# Mutations in a nanobody facing the activator protein LpoB

The target is the penicillin-binding protein activator LpoB from the PVC group of bacteria. The binder is a nanobody of 112 residues, numbered sequentially along the chain shown. All structures and rankings here are computed; no binding has been measured, so nothing below is an experimental finding.

Target sequence: MNRFRPLGFVLSLMLMPFLWVSCRSPEPPRSGYVPAEEEGAMTIALDDHDYDLAVAGITRELFTRGLPKDYTVVLGPVDTRESPYDVRVRQIQKSLQVALNKEGTLHFMTAVDAMAGNSAVEEIYKLIQFNWMNSNPIDVEDMQTFGRLLRVNGILFGRVSSLERELPGRMREITYRFVWELSNTDTGLLEISHEEKIRKNVRVR

Starting nanobody sequence: EVQLVESGGGLVQAGGSLRLSCVASGISISGNDLAWYRQPPGNERDWVATIDSDETTYADSVKGRFTVSRDNAKNTLYLQMNSLEPEDTATYYCWDFQAQIWGQGTLVTVSS

Here is the predicted structure of the unmutated complex.
Amino acid sequence: MNRFRPLGFVLSLMLMPFLWVSCRSPEPPRSGYVPAEEEGAMTIALDDHDYDLAVAGITRELFTRGLPKDYTVVLGPVDTRESPYDVRVRQIQKSLQVALNKEGTLHFMTAVDAMAGNSAVEEIYKLIQFNWMNSNPIDVEDMQTFGRLLRVNGILFGRVSSLERELPGRMREITYRFVWELSNTDTGLLEISHEEKIRKNVRVR
Amino acid sequence: EVQLVESGGGLVQAGGSLRLSCVASGISISGNDLAWYRQPPGNERDWVATIDSDETTYADSVKGRFTVSRDNAKNTLYLQMNSLEPEDTATYYCWDFQAQIWGQGTLVTVSS
Repeated sequence: MNRFRPLGFVLSLMLMPFLWVSCRSPEPPRSGYVPAEEEGAMTIALDDHDYDLAVAGITRELFTRGLPKDYTVVLGPVDTRESPYDVRVRQIQKSLQVALNKEGTLHFMTAVDAMAGNSAVEEIYKLIQFNWMNSNPIDVEDMQTFGRLLRVNGILFGRVSSLERELPGRMREITYRFVWELSNTDTGLLEISHEEKIRKNVRVR
Repeated sequence: EVQLVESGGGLVQAGGSLRLSCVASGISISGNDLAWYRQPPGNERDWVATIDSDETTYADSVKGRFTVSRDNAKNTLYLQMNSLEPEDTATYYCWDFQAQIWGQGTLVTVSS
């Protein structure tokens, strides 16, 4: 008499993109709507709106800091190694470009455009990138050389991490933490530091 | 040192195929957004293809002929180029969005 229990049926714990909006007293919002986040907040993946939010604070800081006219910023490395969840740096770059070019008071350059075919710039950048990625001091002379060769005033660095936790009601929350740092290429000093948190929820089961 | 090194370029007849490789060192490409660009002689560097969160996108001029892929275990980005045309003649570069670096380039020449 053969008894089988199939092995390997592990119900994969699927991250179900669910967010329950609690029912409230019948006070409508200022305009009647069905909150789109009830459906969209059920996913842990960052969407286009999330990337716009992730850069909103740093772009506001850049516009309000009183930077010199025609200040030019280039995007440096965006370290995503502390996020096991996908972070689309291409989308971050697009969101920054749209947001920073909107007012016309700053110049935002992508490294794609800025460094193409310039080996001297690339060599200095690799030193800056290596030291920043490893939390080493960046040589002020390297920053000054980079700024001079590329004609940029600042490097914008990014670091993304994420933390998962369980919430009541079989909810799982992923918090993406974006840390932005603007370093001045002439002085080597950190001009702006900004943190943005994006929370995504999923209901387990 | 952080580097991207392209290889596999060369001379090929129209209608032929080549496979380009981009080997990364000093960084891991796993989880990164990666792209291929090309620079025709005397022209600007043009986007070719992107692999982004395991999604691939292509310039219209290469759709259906080129395939981008990666092997995370070998830390390598690939571009399979089929049905090559003389207009595909260019230096091909890889790009890493997280690191914001270019590779050194590999020359592809397609003869008629």

In the starting model, the nanobody sits on a surface of LpoB built from loops and helices. Its CDR3 does much of the work: W95 rests against A111 and V112, F97 against V89, R90 and Q93, and I101 against Y125. Q98 pairs with V78, backbone to backbone, and Q100 reaches L75, G76, A111 and Y125 while hydrogen-bonding to Q93. Beside this, the acids D33, D52 and E55 face the target's R88, and T50 lies on R90. From the framework, Y37 and W102 touch V112, and R45 and W102 touch A116.

## 1. S53A

The first mutation, S53A, is in CDR2, where the serine has only slight contact with the target's D86 and R88. The mutant ranks far worse than the starting design, which remains the incumbent. The model no longer finds a settled placement for the nanobody. Alanine removes a small polar hydroxyl, but contacts this slight do not explain so large a drop.

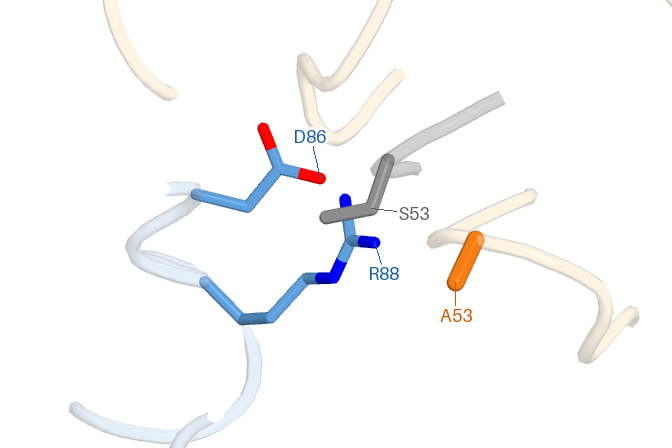
Close-up of S53A with target residues D86 and R88; the old side chain is gray, the new one orange and the target's residues blue. Only one of the repeated predictions is pictured each time, with dashes for its possible hydrogen bonds; the text follows the consensus of the predictions, so the two can differ.

## 2. F97Y

F97, in CDR3, lies against V89, R90 and Q93 of the target's helix. The mutation F97Y keeps the aromatic ring and adds a hydroxyl. This mutant ranks better than the starting design and becomes the incumbent. Y97 touches the same three residues, so the contacts alone do not account for the gain; the added polar group may suit the neighborhood of R90 and Q93.

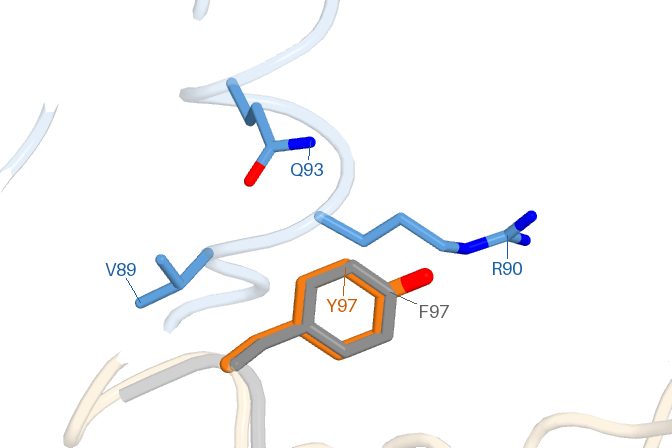
Close-up of F97Y with target residues V89, R90 and Q93.

## 3. T50D, Y97I and I101W

Three mutations arrive together. T50 in CDR2 rests on R90, Y97 covers V89, R90 and Q93, and I101 in CDR3 sits against Y125. T50D brings a negative charge, Y97I removes an aromatic ring, and I101W adds a large one. Compared with the incumbent, the mutant ranks far worse and is set aside. Its modelled placement is not reliable enough to read new contacts. Losing the ring at 97 may contribute, but the three changes cannot be separated.

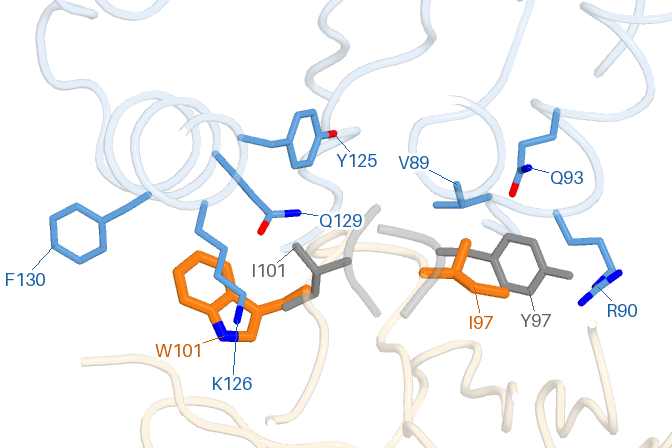
Close-up of Y97I and I101W with target residues V89, R90, Q93, Y125, K126, Q129 and F130.

## 4. D33E

D33 in CDR1 lies against R88, and its side chain hydrogen-bonds to the backbone of V89. D33E keeps the negative charge on a side chain one carbon longer. The mutant ranks about the same as the incumbent, which stays in place. E33 keeps the earlier contacts and adds a hydrogen bond to the backbone of R90 and a salt bridge with R90, while D52 gains a salt bridge with R88. Keeping the acid probably explains why so little changes in rank.

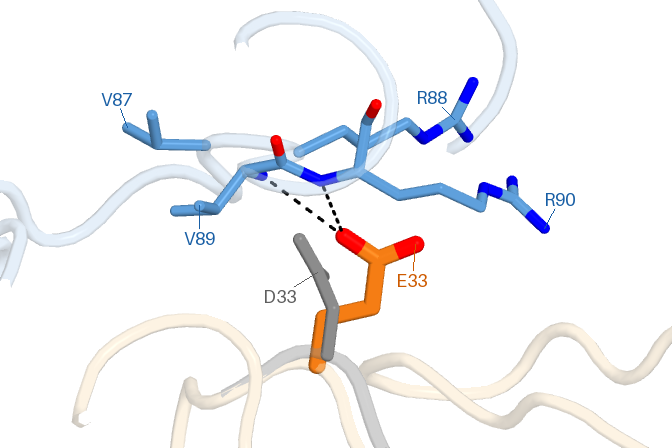
Close-up of D33E with target residues V87, R88, V89 and R90.

## 5. W95F

W95, in CDR3, rests on the target's A111 and V112. W95F exchanges its large double ring for a smaller single one. The result ranks better than the incumbent and replaces it, so the design now carries F95 and Y97. F95 still meets both A111 and V112. A plausible reason is size: the smaller aromatic ring may fit more easily beside these modest side chains.

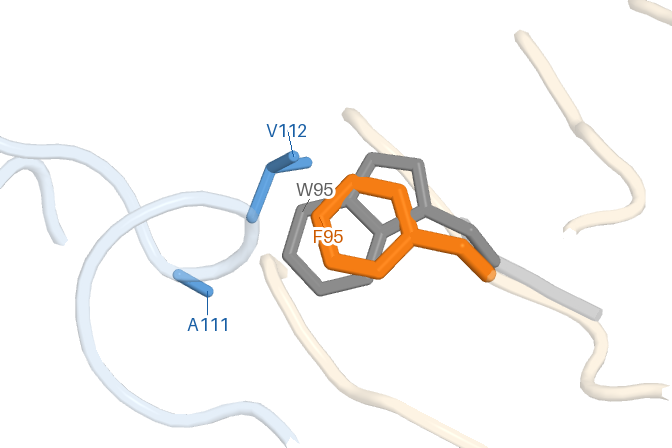
Close-up of W95F with target residues A111 and V112.

## 6. D52S

In the incumbent, D52 of CDR2 touches R88 and forms a salt bridge with R90. D52S swaps this acid for a small, neutral, polar residue. The mutant ranks about the same, and the incumbent stays. S52 still touches R88, but the salt bridge is gone. Other acids nearby, such as D33, may be enough to answer the target's arginines.

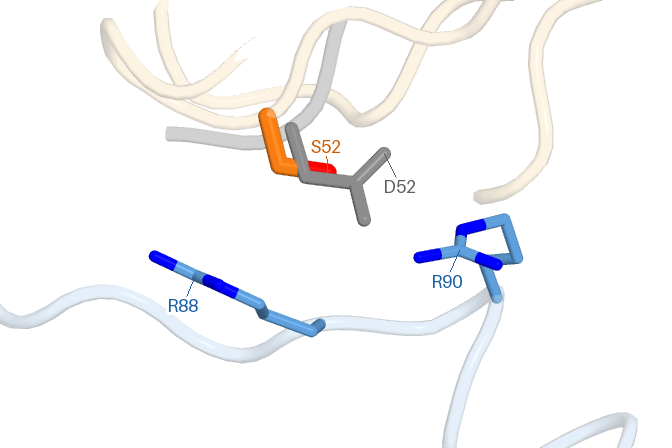
Close-up of D52S with target residues R88 and R90.

## 7. Q98N

Q98 in CDR3 pairs with V78 through the backbone, lies against T80 and V89, and uses its side chain to hydrogen-bond to the backbone of V87. Q98N keeps the amide but shortens the side chain by one carbon. There is no clear change in rank, and the incumbent is kept. N98 holds the V78 pairing and the V89 contact, loses the bond to V87, and hydrogen-bonds to T80 instead. One polar contact seems to stand in for another.

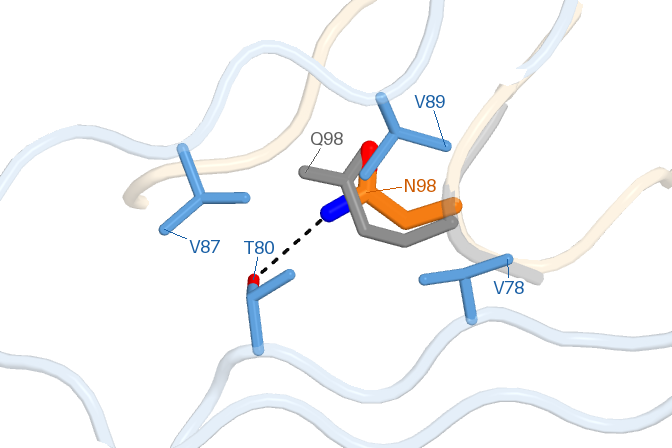
Close-up of Q98N with target residues V78, T80, V87 and V89.

## 8. D52S, Q98P and Q100F

D52S returns alongside two CDR3 mutations, Q98P and Q100F. Q98 has the contacts just described; Q100 touches L75, G76, A111 and Y125 and hydrogen-bonds to Q93 and to the backbone of A111. Together the changes rank far worse than the incumbent, which is retained. The model offers no dependable arrangement. D52S alone makes little difference, so suspicion falls on the other two: proline has no backbone N–H, and phenylalanine's side chain cannot hydrogen-bond. Which matters more is not isolated.

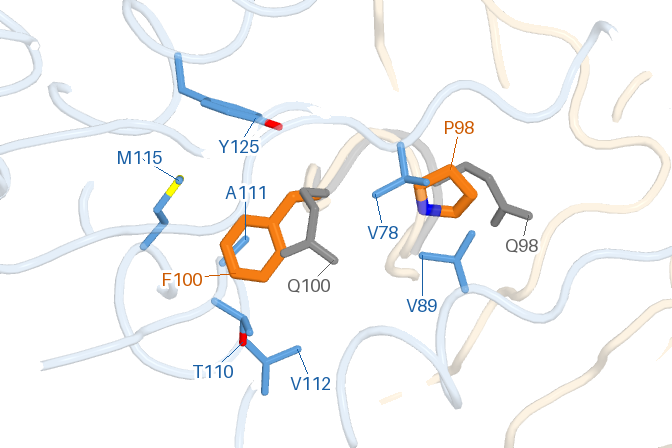
Close-up of Q98P and Q100F, laid onto the earlier design's pose, with target residues V78, V89, T110, A111, V112, M115 and Y125.

## 9. Y97M

Y97 covers V89, R90 and Q93. Y97M puts a flexible, nonaromatic side chain of fair size in its place. As a single mutation it ranks far worse, and the incumbent stands. M97 still reaches V89 and R90 but loses Q93, and the whole nanobody shifts on the target. An aromatic ring appears to matter here, beyond simply filling space with a greasy side chain.

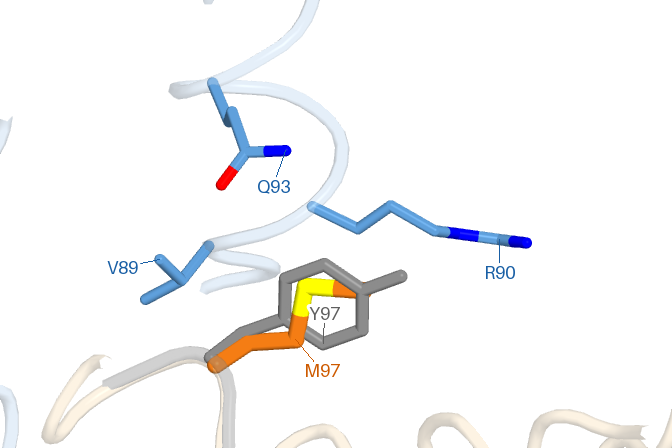
Close-up of Y97M with target residues V89, R90 and Q93.

## 10. D33E

D33E is tried again, now in the design with F95. D33 touches R88, and its side chain hydrogen-bonds to the backbone of V89 and R90. Once more the mutant ranks about the same, and the incumbent does not change. E33 reproduces all of these contacts, although D52 no longer touches R88. The retained negative charge again offers a simple explanation for the small effect.

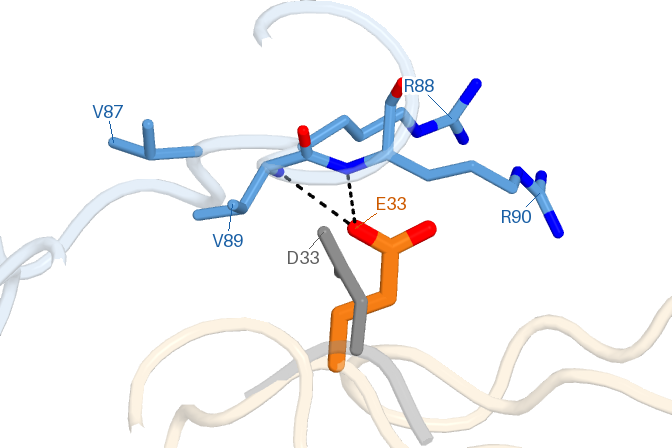
Close-up of D33E with target residues V87, R88, V89 and R90.

## 11. D33E, D52S and Q98N

Three mutations already seen singly are now combined: D33E beside R88, D52S at the salt bridge to R90, and Q98N at the strand-like pairing with V78. The combination ranks about the same as the incumbent and is not carried forward. E33 touches both R88 and R90 and keeps its hydrogen bonds to the backbone of V89 and R90. S52 turns to a hydrogen bond with D86, and N98 bonds to T80. The three conservative or tolerated changes seem compatible with one another.

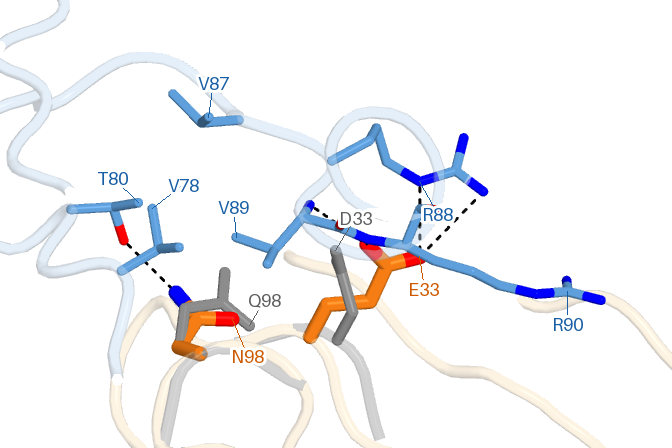
Close-up of D33E and Q98N with target residues V78, T80, V87, R88, V89 and R90.

## 12. G26N, T50P and Q100L

G26 in CDR1 grazes F130, T50 rests on R90, and Q100 combines broad contact with hydrogen bonds to Q93 and the backbone of A111. The mutations are G26N, T50P and Q100L. This mutant ranks far worse, leaving the incumbent in place, and its predicted position is too uncertain to interpret. Leucine cannot replace glutamine's side-chain hydrogen bonds, which may be part of the problem, but the other two changes are not ruled out.

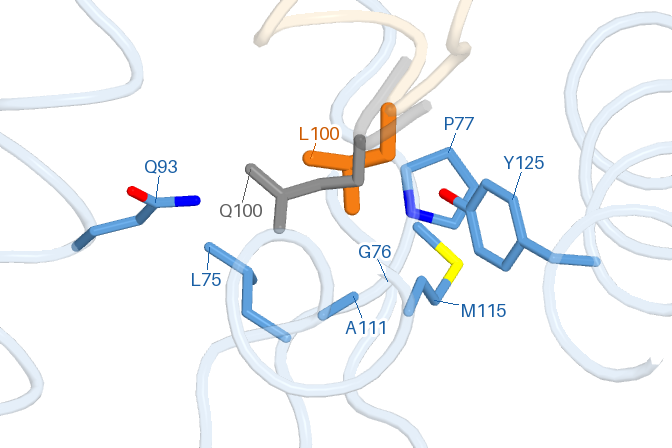
Close-up of Q100L with target residues L75, G76, P77, Q93, A111, M115 and Y125.

## 13. D52S, Y97E and Q100F

Here D52S joins Y97E, which replaces the aromatic residue over V89, R90 and Q93 with an acid, and Q100F, which removes the amide near Q93 and A111. Against the incumbent, the mutant ranks far worse and is dropped. No trustworthy interface emerges. D52S is tolerated alone, so the loss more likely comes from positions 97 and 100, where an aromatic ring and an amide disappear; their shares remain unknown.

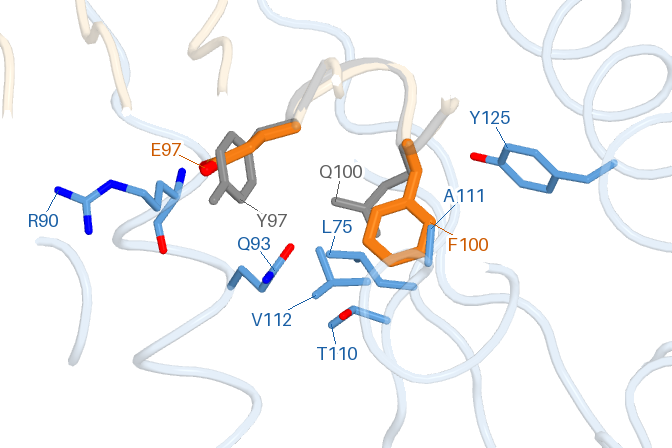
Close-up of Y97E and Q100F, laid onto the earlier design's pose, with target residues L75, R90, Q93, T110, A111, V112 and Y125.

## 14. S53T

In the incumbent's model, S53 touches D86 and hydrogen-bonds to it. S53T keeps the hydroxyl and adds a methyl group. The two designs rank about the same, so the incumbent remains. T53 makes the same contact and the same hydrogen bond, which fits so mild a change.

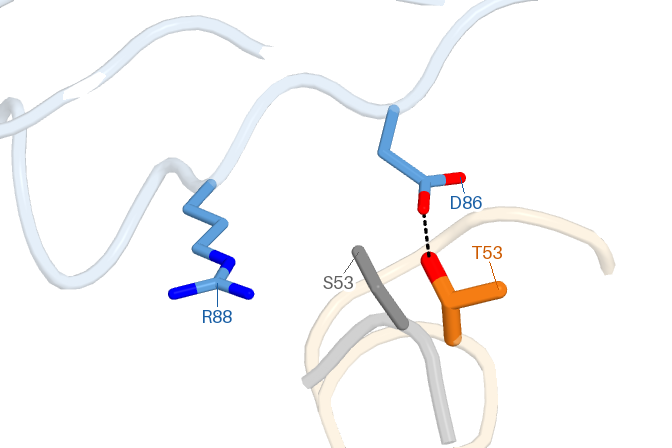
Close-up of S53T with target residues D86 and R88.

## 15. D33N, T50S and D52N

D33N and D52N turn two acids near R88 and R90 into neutral amides, while T50S trims the residue resting on R90. The mutant ranks far worse than the incumbent, which stays. The model cannot place it with any assurance. Losing both negative charges beside two arginines is a reasonable suspect, particularly as D52S alone is tolerated with D33 present, but T50S may also contribute.

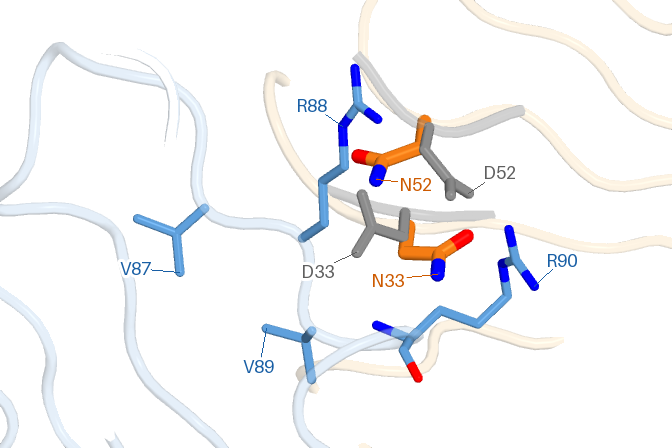
Close-up of D33N and D52N, laid onto the earlier design's pose, with target residues V87, R88, V89 and R90.

## 16. D33E, D52S and S53L

D33E and D52S come back with a new partner, S53L, which replaces the serine bonded to D86 with a larger, greasy side chain. This mutant ranks better and becomes the incumbent, carrying all three mutations along with F95 and Y97. E33 touches R88 and R90, and S52 hydrogen-bonds to D86. L53 lies against Y85 and D86 and bonds to D86 through its backbone, as does D54, despite sitting close to D86 with the same charge. The added contact with Y85 may help, but S53L is never tested alone.

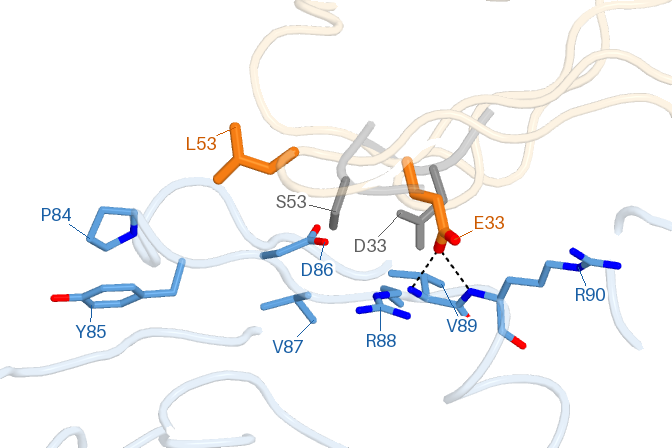
Close-up of D33E and S53L with target residues P84, Y85, D86, V87, R88, V89 and R90.

## 17. S52Q, D54N and F95W

S52 hydrogen-bonds to D86, D54 bonds to D86 through its backbone, and F95 rests on A111 and V112. The mutations S52Q, D54N and F95W are made together. The mutant ranks far worse, and the incumbent is kept. Q52 holds its bond to D86 and also touches R88, and W95 still meets A111 and V112, but N54 has no lasting contact. Elsewhere, W47 leaves R90, E55 no longer rests on R88, and L53 loses its backbone bond. The bulkier tryptophan may disturb the fit, though the blame cannot be assigned.

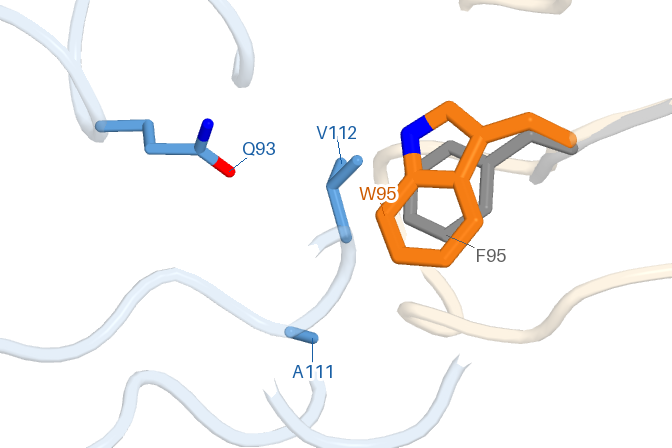
Close-up of F95W with target residues Q93, A111 and V112.

## 18. I27V, Y97L and I101R

I27 in CDR1 has marginal contact with Q129, Y97 covers V89, R90 and Q93, and I101 sits against Y125. I27V is a small trim, Y97L removes the ring, and I101R puts a charge where a greasy residue was. The combination ranks far worse than the incumbent, which holds its place. No clear binding arrangement is predicted. The missing ring at 97 is a likely contributor, with I101R a second candidate.

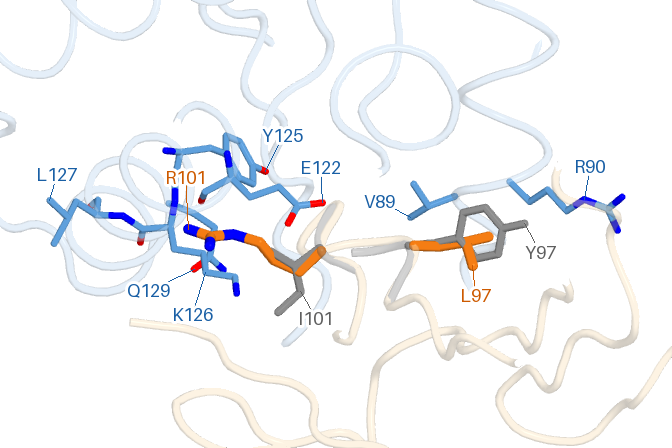
Close-up of Y97L and I101R, laid onto the earlier design's pose, with target residues V89, R90, E122, Y125, K126, L127 and Q129.

## The final design

The best design overall is the incumbent from mutant 16, which carries D33E, D52S, S53L, W95F and F97Y. It ranks far better than the starting nanobody, and its interface is modelled with confidence.

Final nanobody sequence: EVQLVESGGGLVQAGGSLRLSCVASGISISGNELAWYRQPPGNERDWVATISLDETTYADSVKGRFTVSRDNAKNTLYLQMNSLEPEDTATYYCFDYQAQIWGQGTLVTVSS

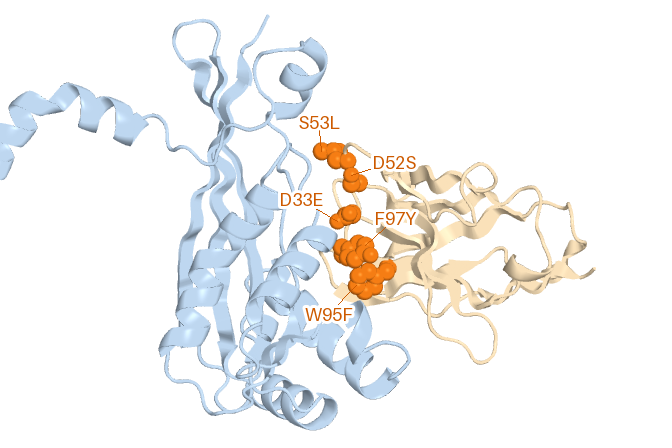
The whole final complex, with the target in pale blue, the binder in pale orange and the side chains that differ from the start as orange spheres.

## What this target wants from a binder

The predictions favor an aromatic residue at position 97, over V89, R90 and Q93. Tyrosine ranks above phenylalanine, methionine alone is far worse, and isoleucine, leucine and glutamate appear only in mutants that fail to settle. At 95, beside A111 and V112, phenylalanine is preferred to tryptophan.

Near R88 and R90, an acid at position 33 looks valuable. Aspartate and glutamate serve about equally well, while asparagine appears only in a poorly ranked combination. Position 52 is more forgiving, since serine can replace aspartate.

Position 53 faces D86 and Y85. Alanine is strongly disfavored, threonine matches serine, and leucine belongs to a better-ranked set without being proven the cause.

At 98, a residue that keeps the backbone pairing with V78 and offers a side-chain amide is favored; glutamine and asparagine both do so, whereas proline is a risk. Glutamine at 100 is best kept for its bonds to Q93 and A111, as phenylalanine and leucine appear only in failing combinations. The same caution applies to T50 on R90 and I101 on Y125, where every replacement tried sits in a poorly ranked group, so their individual importance remains open.